# Fitting a nanobody to a PTS EIIA type-4 domain

How can a binder cover a greasy surface while accommodating the polar groups around it? This site on the PTS EIIA type-4 domain-containing protein from Noviherbaspirillum posed that problem, with helices rich in alanine and leucine lying beside charged side chains and exposed loop backbone. Every structure and binding outcome here was computed, and none came from measurement.

Target sequence: MTIVPGQINRKKLVIAVREVDKLFTQAILGDAFDVVLCHTLEDAKAAIDEQVGMVVCGVHFAQGAVFELLQFVRSNPVSRQVPFFVMLDTAGRYNYSPAIVHGLRAAAKALGATGFTDLSALVEKTGREEAIEILRRGIQDALHKPD

Starting nanobody: QVQLVETGGGLVQPGGSLRLSCTASGFTSHRQIDHWVRQAPGKGLEWLSGINNRNGVQFYADSVKGRFTISRDNAKNTLYLQMNSLQPDDTAVYFCAKLVTTDDGQSTEYWGQGTQVTVSS

This is the structural model for those sequences.
């Protein structure tokens, strides 16, 4: 990728998820993206700089630190406008009640998340392979929109 | 033992106020949203409000914004819902709930038994 003089290239993808989510994350991303994979809030915060084009954060990241990371990204001048997607990932073998999912979505929206995806619902609706393609396309589109 | 217990419900006239409490025990430190949810007779669960239990940032459903206030007393491990300007449509069982994510990445919903609020003239 060629950097045009006077333009910052925001192509880095910060992925903040649990260790157990690594394999599914790799299935979505393949080798196509400049990825920083983070499993702690400290590491995710350290990865935020002028090169970040998008952040994806799981609800269960770092014992539930998704909203702390979102607030950090939105309060930091270098990342305030960066697309931030909250992902509700499968946590074991049980469904969350619709009221709790609604509350998580409402919190993400109130804090300025770009989007919220219920991953289990997406996979159930489309199947695993189509869900991966939808997510991959969403990431590609977000990295092409610096605002 | 992990436990959430709601108190403070009761009968109130339209326009009145109530303060609900939810006392938590057996929980370890975590970075999640504490929630208030209600269920009116014959209806599904309705999310009302949440608070981040680490930084205190508050969230509200549009239906209760301006009338209800969520708060937390960390010393007492207690979540509150101050409800003002109550109307008959606020009649419901009110629950507190927590989504807790442990170090091993497992996540569990915990709910109290609920407390009844009845708004009737």
């Amino acid at each position: 990728m060629t950097i045009v003089p006077g333009q910052i290239n925001r192509k880095k993808l910060v992925i903040a998820v649990r260790e157990v989510d690594k394999l599914f994350t790799q299935a979505i991303l393949g080798d196509a993206f400049d990825v920083v994979l983070c499993h702690t809030l400290e590491d995710a915060k350290a990865a935020i700089d002028e090169q970040v084009g998008m952040v994806v954060c799981g609800v269960h990241f770092a014992q539930g630190a998704v909203f702390e990371l979102l607030q950090f990204v939105r309060s930091n001048p270098v990342s305030r406008q960066v697309p931030f997607f909250v992902m509700l990932d499968t946590a074991g073998r049980y469904n969350y009640s619709p009221a709790i999912v609604h509350g998580l979505r409402a919190a993400a929206k109130a804090l300025g998340a770009t989007g919220f995806t219920d991953l289990s619902a997406l996979v159930e609706k489309t199947g695993r392979e189509e869900a991966i393609e939808i997510l991959r396309r969403g990431i590609q589109d977000a990295l092409h929109k610096p605002d | 033992q992990v436990q959430l217990v709601e108190t403070g419900g009761g009968l109130v006239q339209p326009g009145g106020s109530l303060r609900l409490s939810c006392t938590a025990s057996g929980f370890t430190s975590h970075r999640q949203i504490d929630h208030w949810v209600r269920q009116a007779p014959g209806k599904g669960l309705e999310w009302l409000s949440g608070i981040n239990n680490r930084n205190g940032v508050q969230f509200y459903a549009d239906s209760v914004k301006g009338r209800f206030t969520i708060s937390r007393d960390n010393a007492k491990n207690t979540l509150y819902l101050q409800m003002n300007s109550l109307q008959p449509d606020d009649t419901a069982v009110y629950f507190c709930a927590k989504l807790v994510t442990t170090d091993d990445g497992q996540s569990t919903e915990y709910w109290g038994q609920g407390t009844q609020v009845t708004v009737s003239s």

Residues are numbered sequentially along each chain, without an antibody numbering scheme. Each variant was compared with its parent, the best design up to that point, and only an improvement was carried forward.

## T to K at position 108

The binder's T108, in CDR3, had no stable contact with the target. With lysine there, predicted binding was unchanged. K108 found no lasting partner either, which probably explained the result, although nearby binder residues picked up target Y94.

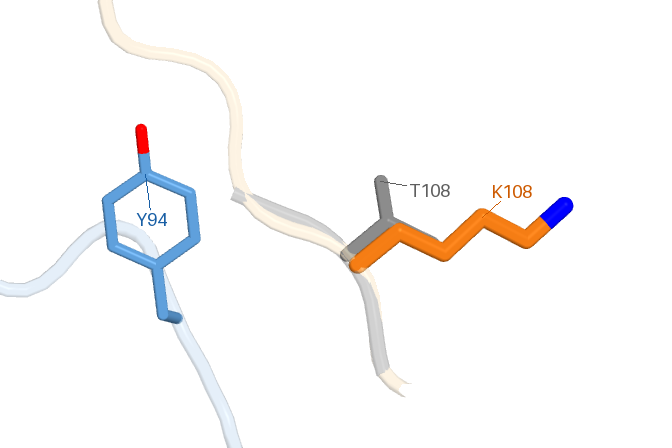
T to K at position 108 near target Y94, with the old side chain gray, the new one orange and the target blue. Throughout, dashed lines are the polar contacts of just the one model drawn; the text counts only contacts that most of the models share.

## S to A at position 107

S107 in CDR3 formed a hydrogen bond with target Y96. Alanine improved predicted binding, and this variant became the parent. Both A107 and the binder's L99 now rested against target H60, suggesting that nonpolar packing here was worth more than a hydrogen bond for which water could compete.

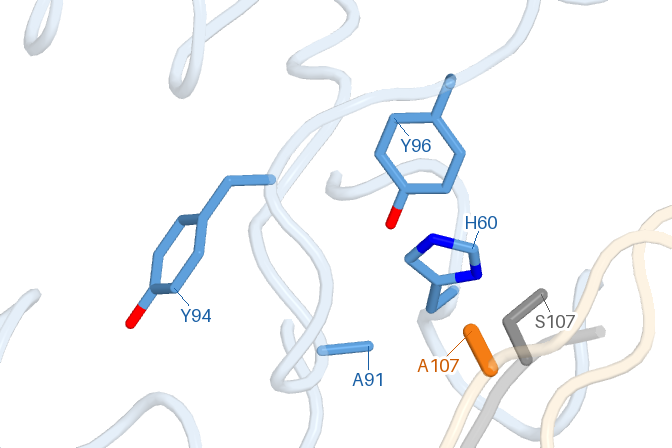
S to A at position 107, with target H60, Y94 and Y96.

## F to Q at position 59

In CDR2, F59 lay across the target's helical A107, A110 and L111. Its replacement by glutamine was computed to be strongly unfavorable. Q59 reached only target A107, although binder V57 picked up L111. A polar amide was probably a poor cover for this hydrophobic patch.

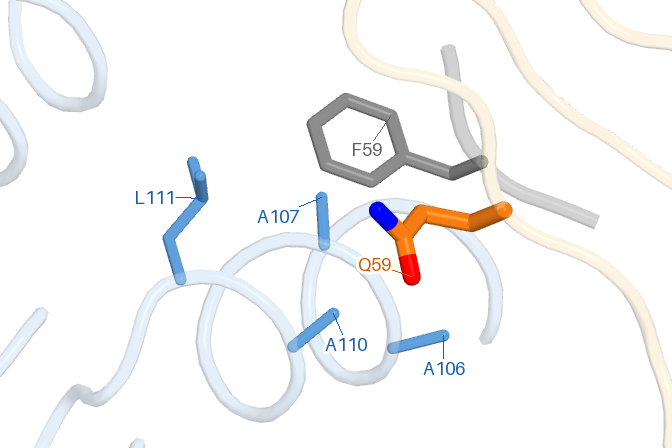
F to Q at position 59, with target A107, A110 and L111.

## I to H at position 33

I33 in CDR1 leaned on target F67. Predicted binding was reduced with histidine. H33 kept F67 and added target L104, but binder R31 and H35 lost some packing. The more polar ring may have been costly to bury, or may have unsettled its neighbors.

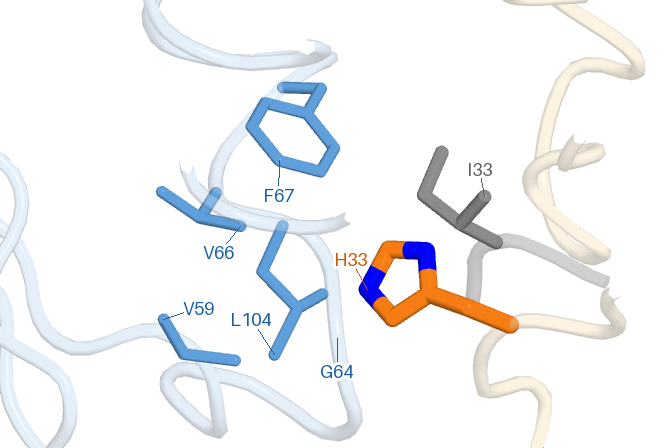
I to H at position 33, with target F67 and L104.

## E to D at position 109

E109 in CDR3 touched target Y96, S97 and I100, and hydrogen-bonded to the side chain and backbone of S97. Shortening it to aspartate was computed to be unfavorable. D109 lost S97, while binder L99 and T101 lost interactions with target H60. Holding the charge closer to the backbone may have disturbed the wider loop.

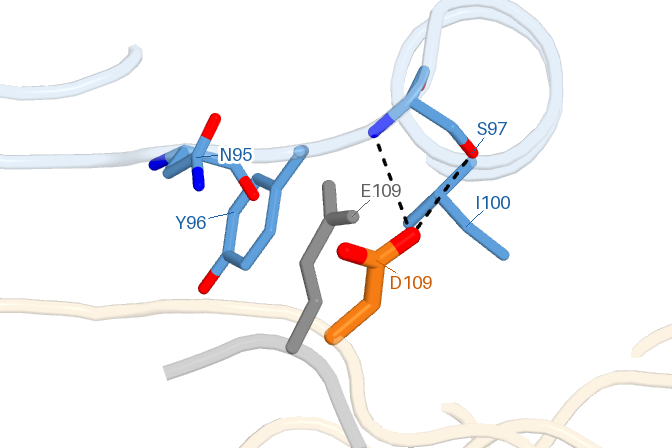
E to D at position 109, with target Y96, S97 and I100.

## N to A at position 55 and F to A at position 59

In CDR2, N55 hydrogen-bonded to target Q71, and F59 covered target A107, A110 and L111. With alanine at both positions, predicted binding was sharply reduced. A55 had no stable partner, and A59 retained only A107. Uncovering the hydrophobic patch was a likely cause, as with glutamine, but the share of each replacement was unknown.

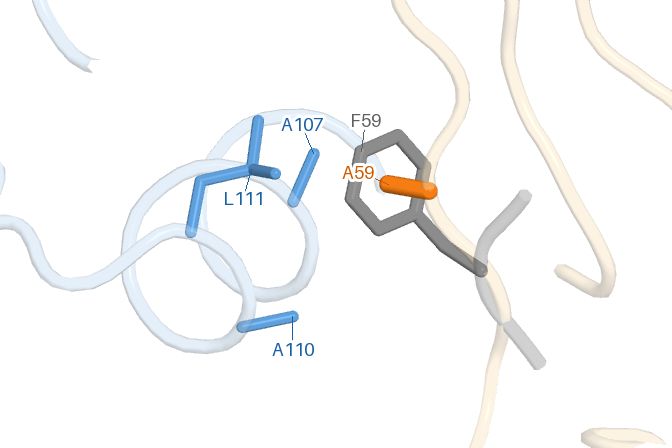
F to A at position 59, with target A107, A110 and L111.

## R to E at position 31

R31 in CDR1 lay along target G64 and A65 and formed a salt bridge with E68. Reversing its charge greatly reduced predicted binding. E31 made no lasting contact, while binder H30 and R54 engaged target Q63. Repulsion from E68 plausibly compounded the loss of arginine's contacts.

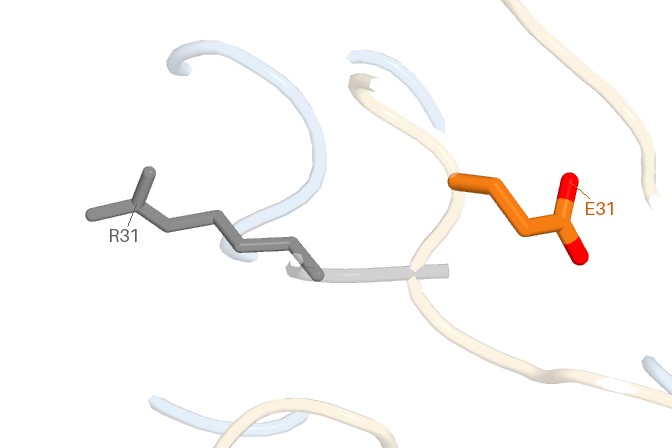
R to E at position 31, with the old binder laid onto the new pose and no target residue close enough to draw.

## R to P at position 31

The same arginine, paired with target E68, was next replaced by proline. This was computed to be unfavorable. P31 had no persistent contact, and the rest of the interface held. The penalty was milder than with glutamate, perhaps because proline brought no repelling charge.

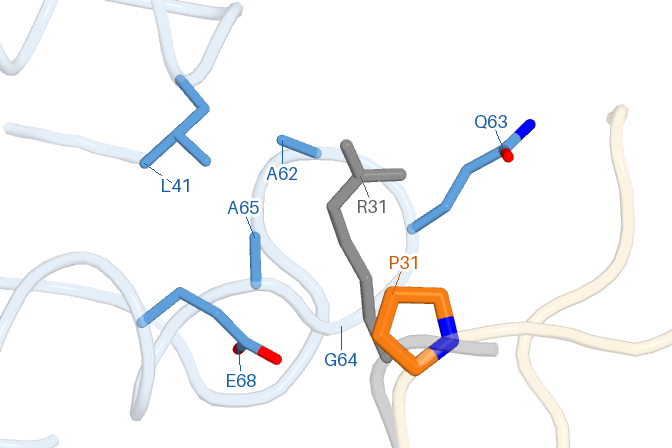
R to P at position 31, with target G64, A65 and E68.

## N to L at position 52 and R to F at position 54

In CDR2, N52 only grazed target F67, while R54 formed a salt bridge with target E68. Predicted binding was improved, and both replacements joined A107 in the parent. L52 settled against target F67 and L111, and F54 against F67, E68 and Q71. Binder N55 lost its hydrogen bond, and F59 traded target L111 for A106. Better burial of hydrophobic surface probably outweighed the lost polar contacts, though neither replacement was tested alone.

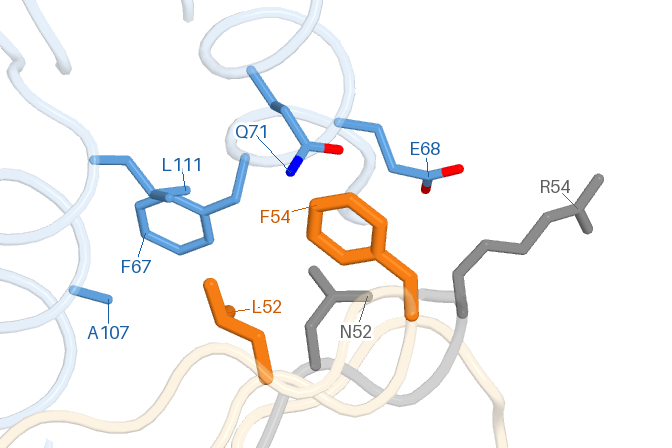
N to L at position 52 and R to F at position 54, with target F67, E68, Q71 and L111.

## E to F at position 109

Binder E109 still hydrogen-bonded to target S97, between Y96 and I100. Phenylalanine left predicted binding about the same. The ring touched Y96 and I100 without bonding to S97, so nonpolar contact may have compensated for the missing hydrogen bonds.

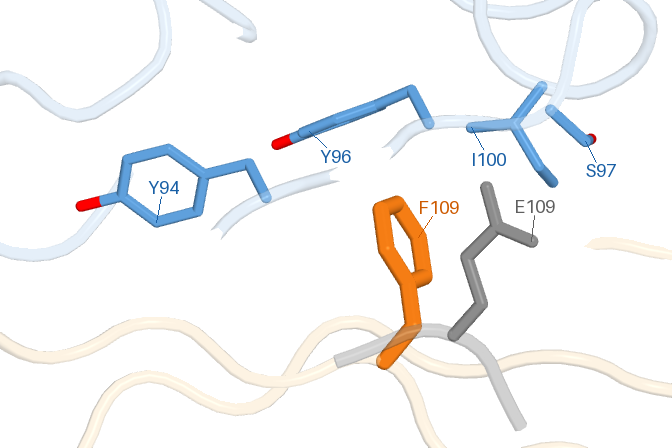
E to F at position 109, with target Y96, S97 and I100.

## F to D at position 54

The binder's F54 rested on target F67, E68 and Q71. Aspartate was computed to be roughly neutral. D54 lost that packing and put a like charge near E68, so its own contacts did not explain the result. Compensation may have come from binder N55 and F59, which regained target Q71 and L111, respectively.

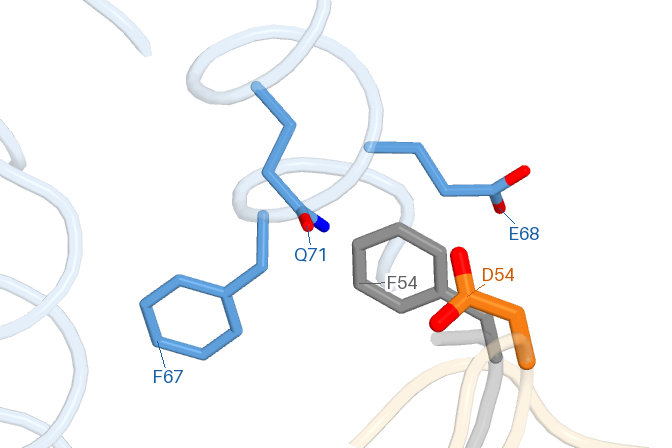
F to D at position 54, with target F67, E68 and Q71.

## R to L at position 31 and E to W at position 109

Binder R31 held target E68 and, in this parent, the backbone of A62, while E109 bonded to target S97. Together, the replacements were computed to be highly unfavorable. L31 merely brushed target Q63, and W109 kept only I100, which binder L99 no longer touched. Weakening both sites while fitting a bulky ring may have been too disruptive.

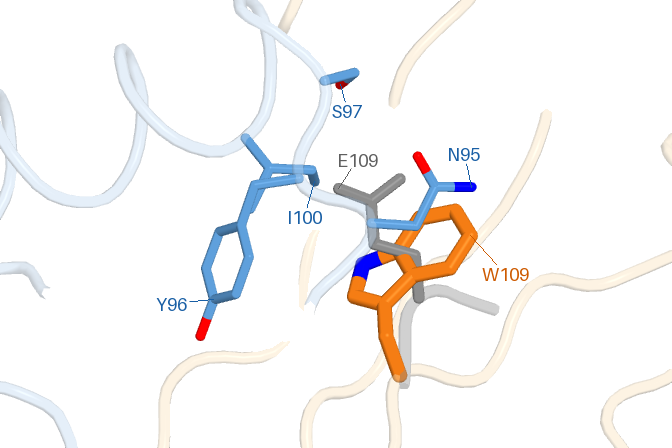
E to W at position 109, with target Y96, S97 and I100.

## E to Q at position 109

Binder E109, the partner of target S97, was replaced by its uncharged counterpart. Predicted binding was essentially unchanged. Q109 hydrogen-bonded to the backbone of target N95 and S97 and touched Y96, suggesting that this loop did not require a negative charge.

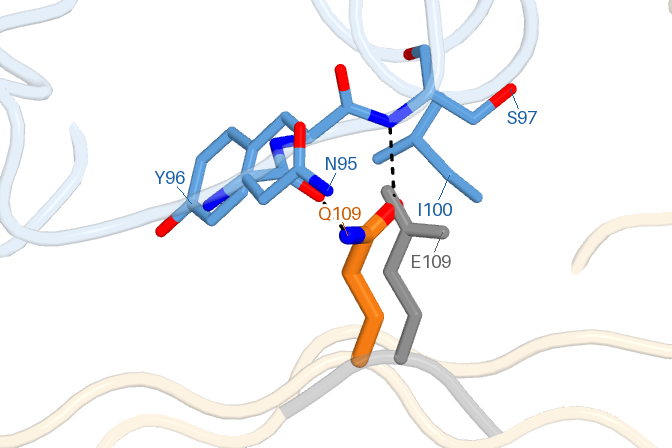
E to Q at position 109, with target N95, Y96 and S97.

## I to Y at position 33

In this parent, binder I33 touched both F67 and L104 of the target. Tyrosine made little difference to predicted binding. Y33 kept F67 and exchanged L104 for a hydrogen bond to the backbone of target G64, apparently an even trade.

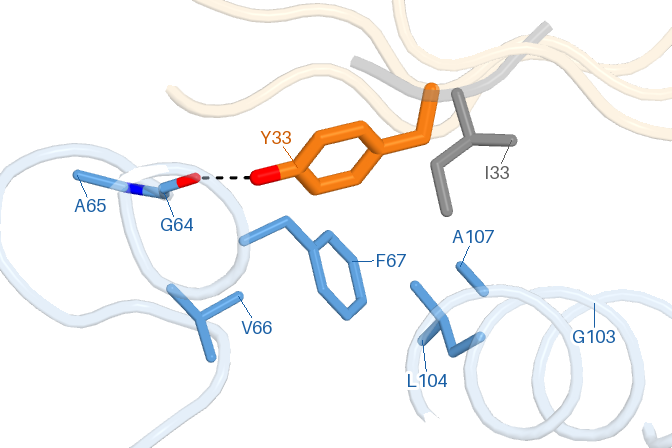
I to Y at position 33, with target G64, F67 and L104.

## A to D at position 97

A97, at the base of CDR3, made only glancing contact with target I100. Aspartate reduced predicted binding. D97 skimmed target S97 and I100, while binder E109 and W111 lost packing against those residues. An unpaired charge beside hydrophobic surface was probably costly.

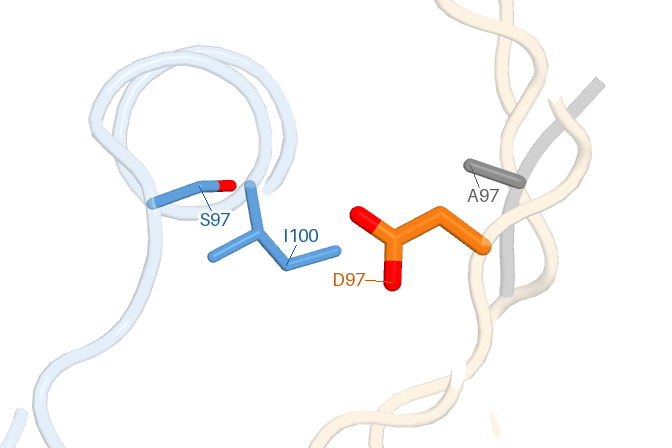
A to D at position 97, with target S97 and I100.

## R to L at position 31 and E to P at position 109

Binder R31 engaged target A62, G64, A65 and E68, and E109 engaged target Y96, S97 and I100. With leucine and proline in their places, predicted binding held level. L31 had no stable contact, and P109 touched only Y96. New contacts from binder H30 and Q32 to target Q63 and G64 may have helped, but did not fully explain why such losses were tolerated.

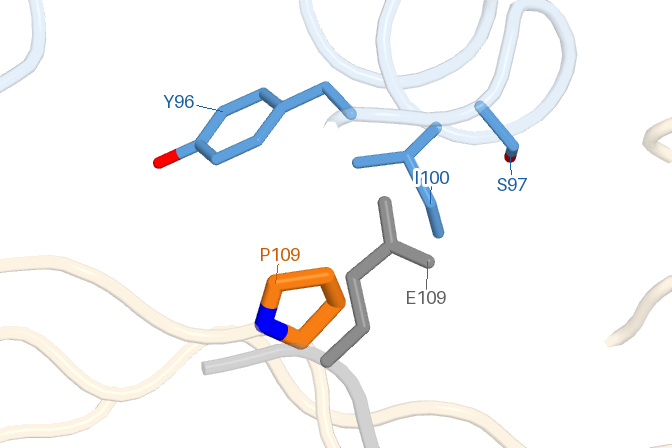
E to P at position 109, with target Y96, S97 and I100.

## L to P at position 52 and F to Y at position 54

Binder L52 spanned target F67 and L111, while F54 covered target F67, E68 and Q71. A large reduction in predicted binding followed the two replacements. P52 lost both partners, whereas Y54 kept F67 and E68 and bonded to the backbone of target G64. Since position 54 had tolerated aspartate, proline was the likelier cause, though this variant did not isolate it.

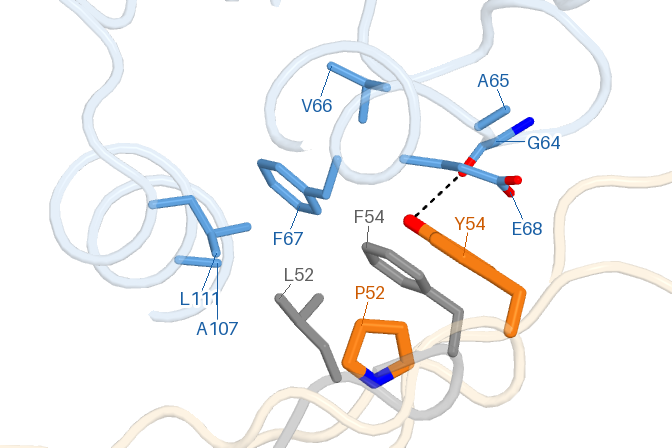
L to P at position 52 and F to Y at position 54, with target G64, F67, E68 and L111.

## T to F at position 101

T101 in CDR3 sat against target H60 and Q63. Phenylalanine was computed to be favorable and was kept. F101 preserved both contacts and extended to target V59 and G64. Binder L99 also gained target L104, and R31 bonded to the backbone of Q63. The broad ring probably covered loop surface that threonine could not reach.

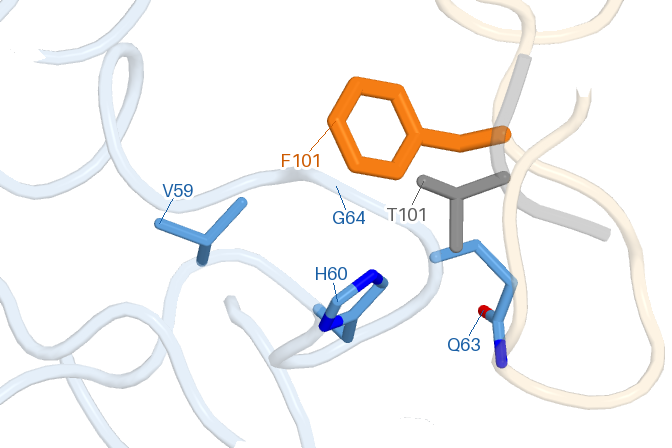
T to F at position 101, with target V59, H60, Q63 and G64.

## The resulting nanobody

The best design combined N to L at position 52, R to F at position 54, T to F at position 101 and S to A at position 107. Its predicted binding was greatly improved over the start, and its interface was modelled with confidence.

Final sequence: QVQLVETGGGLVQPGGSLRLSCTASGFTSHRQIDHWVRQAPGKGLEWLSGILNFNGVQFYADSVKGRFTISRDNAKNTLYLQMNSLQPDDTAVYFCAKLVFTDDGQATEYWGQGTQVTVSS

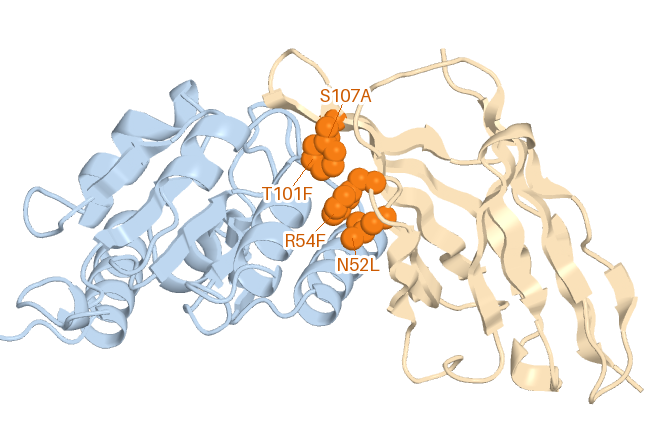
The final complex, with the target pale blue, the binder pale orange and side chains that differ from the start as orange spheres.

## What this target wants from a binder

The predictions favored hydrophobic cover for the target's helices, with binder I33 and L52 around target F67, and binder F59 over target A106, A107 and A110. Framework residues V37, W47 and W111 extended that cover but were never varied. In CDR3, they favored an aromatic ring at position 101 against the target's H60 loop, and alanine over serine at 107.

At the polar edge, arginine at binder position 31 was the preferred partner for target E68, although one double replacement lost it without a predicted penalty. Other positions were more permissive: 54 accepted aspartate, 33 accepted tyrosine, and 109 accepted glutamine or phenylalanine.

The predictions disfavored glutamate or proline at 31, histidine at 33, glutamine at 59, and aspartate at 97 or 109. Proline at 52, alanine at 59 and tryptophan at 109 also looked risky, though each was seen only alongside another replacement.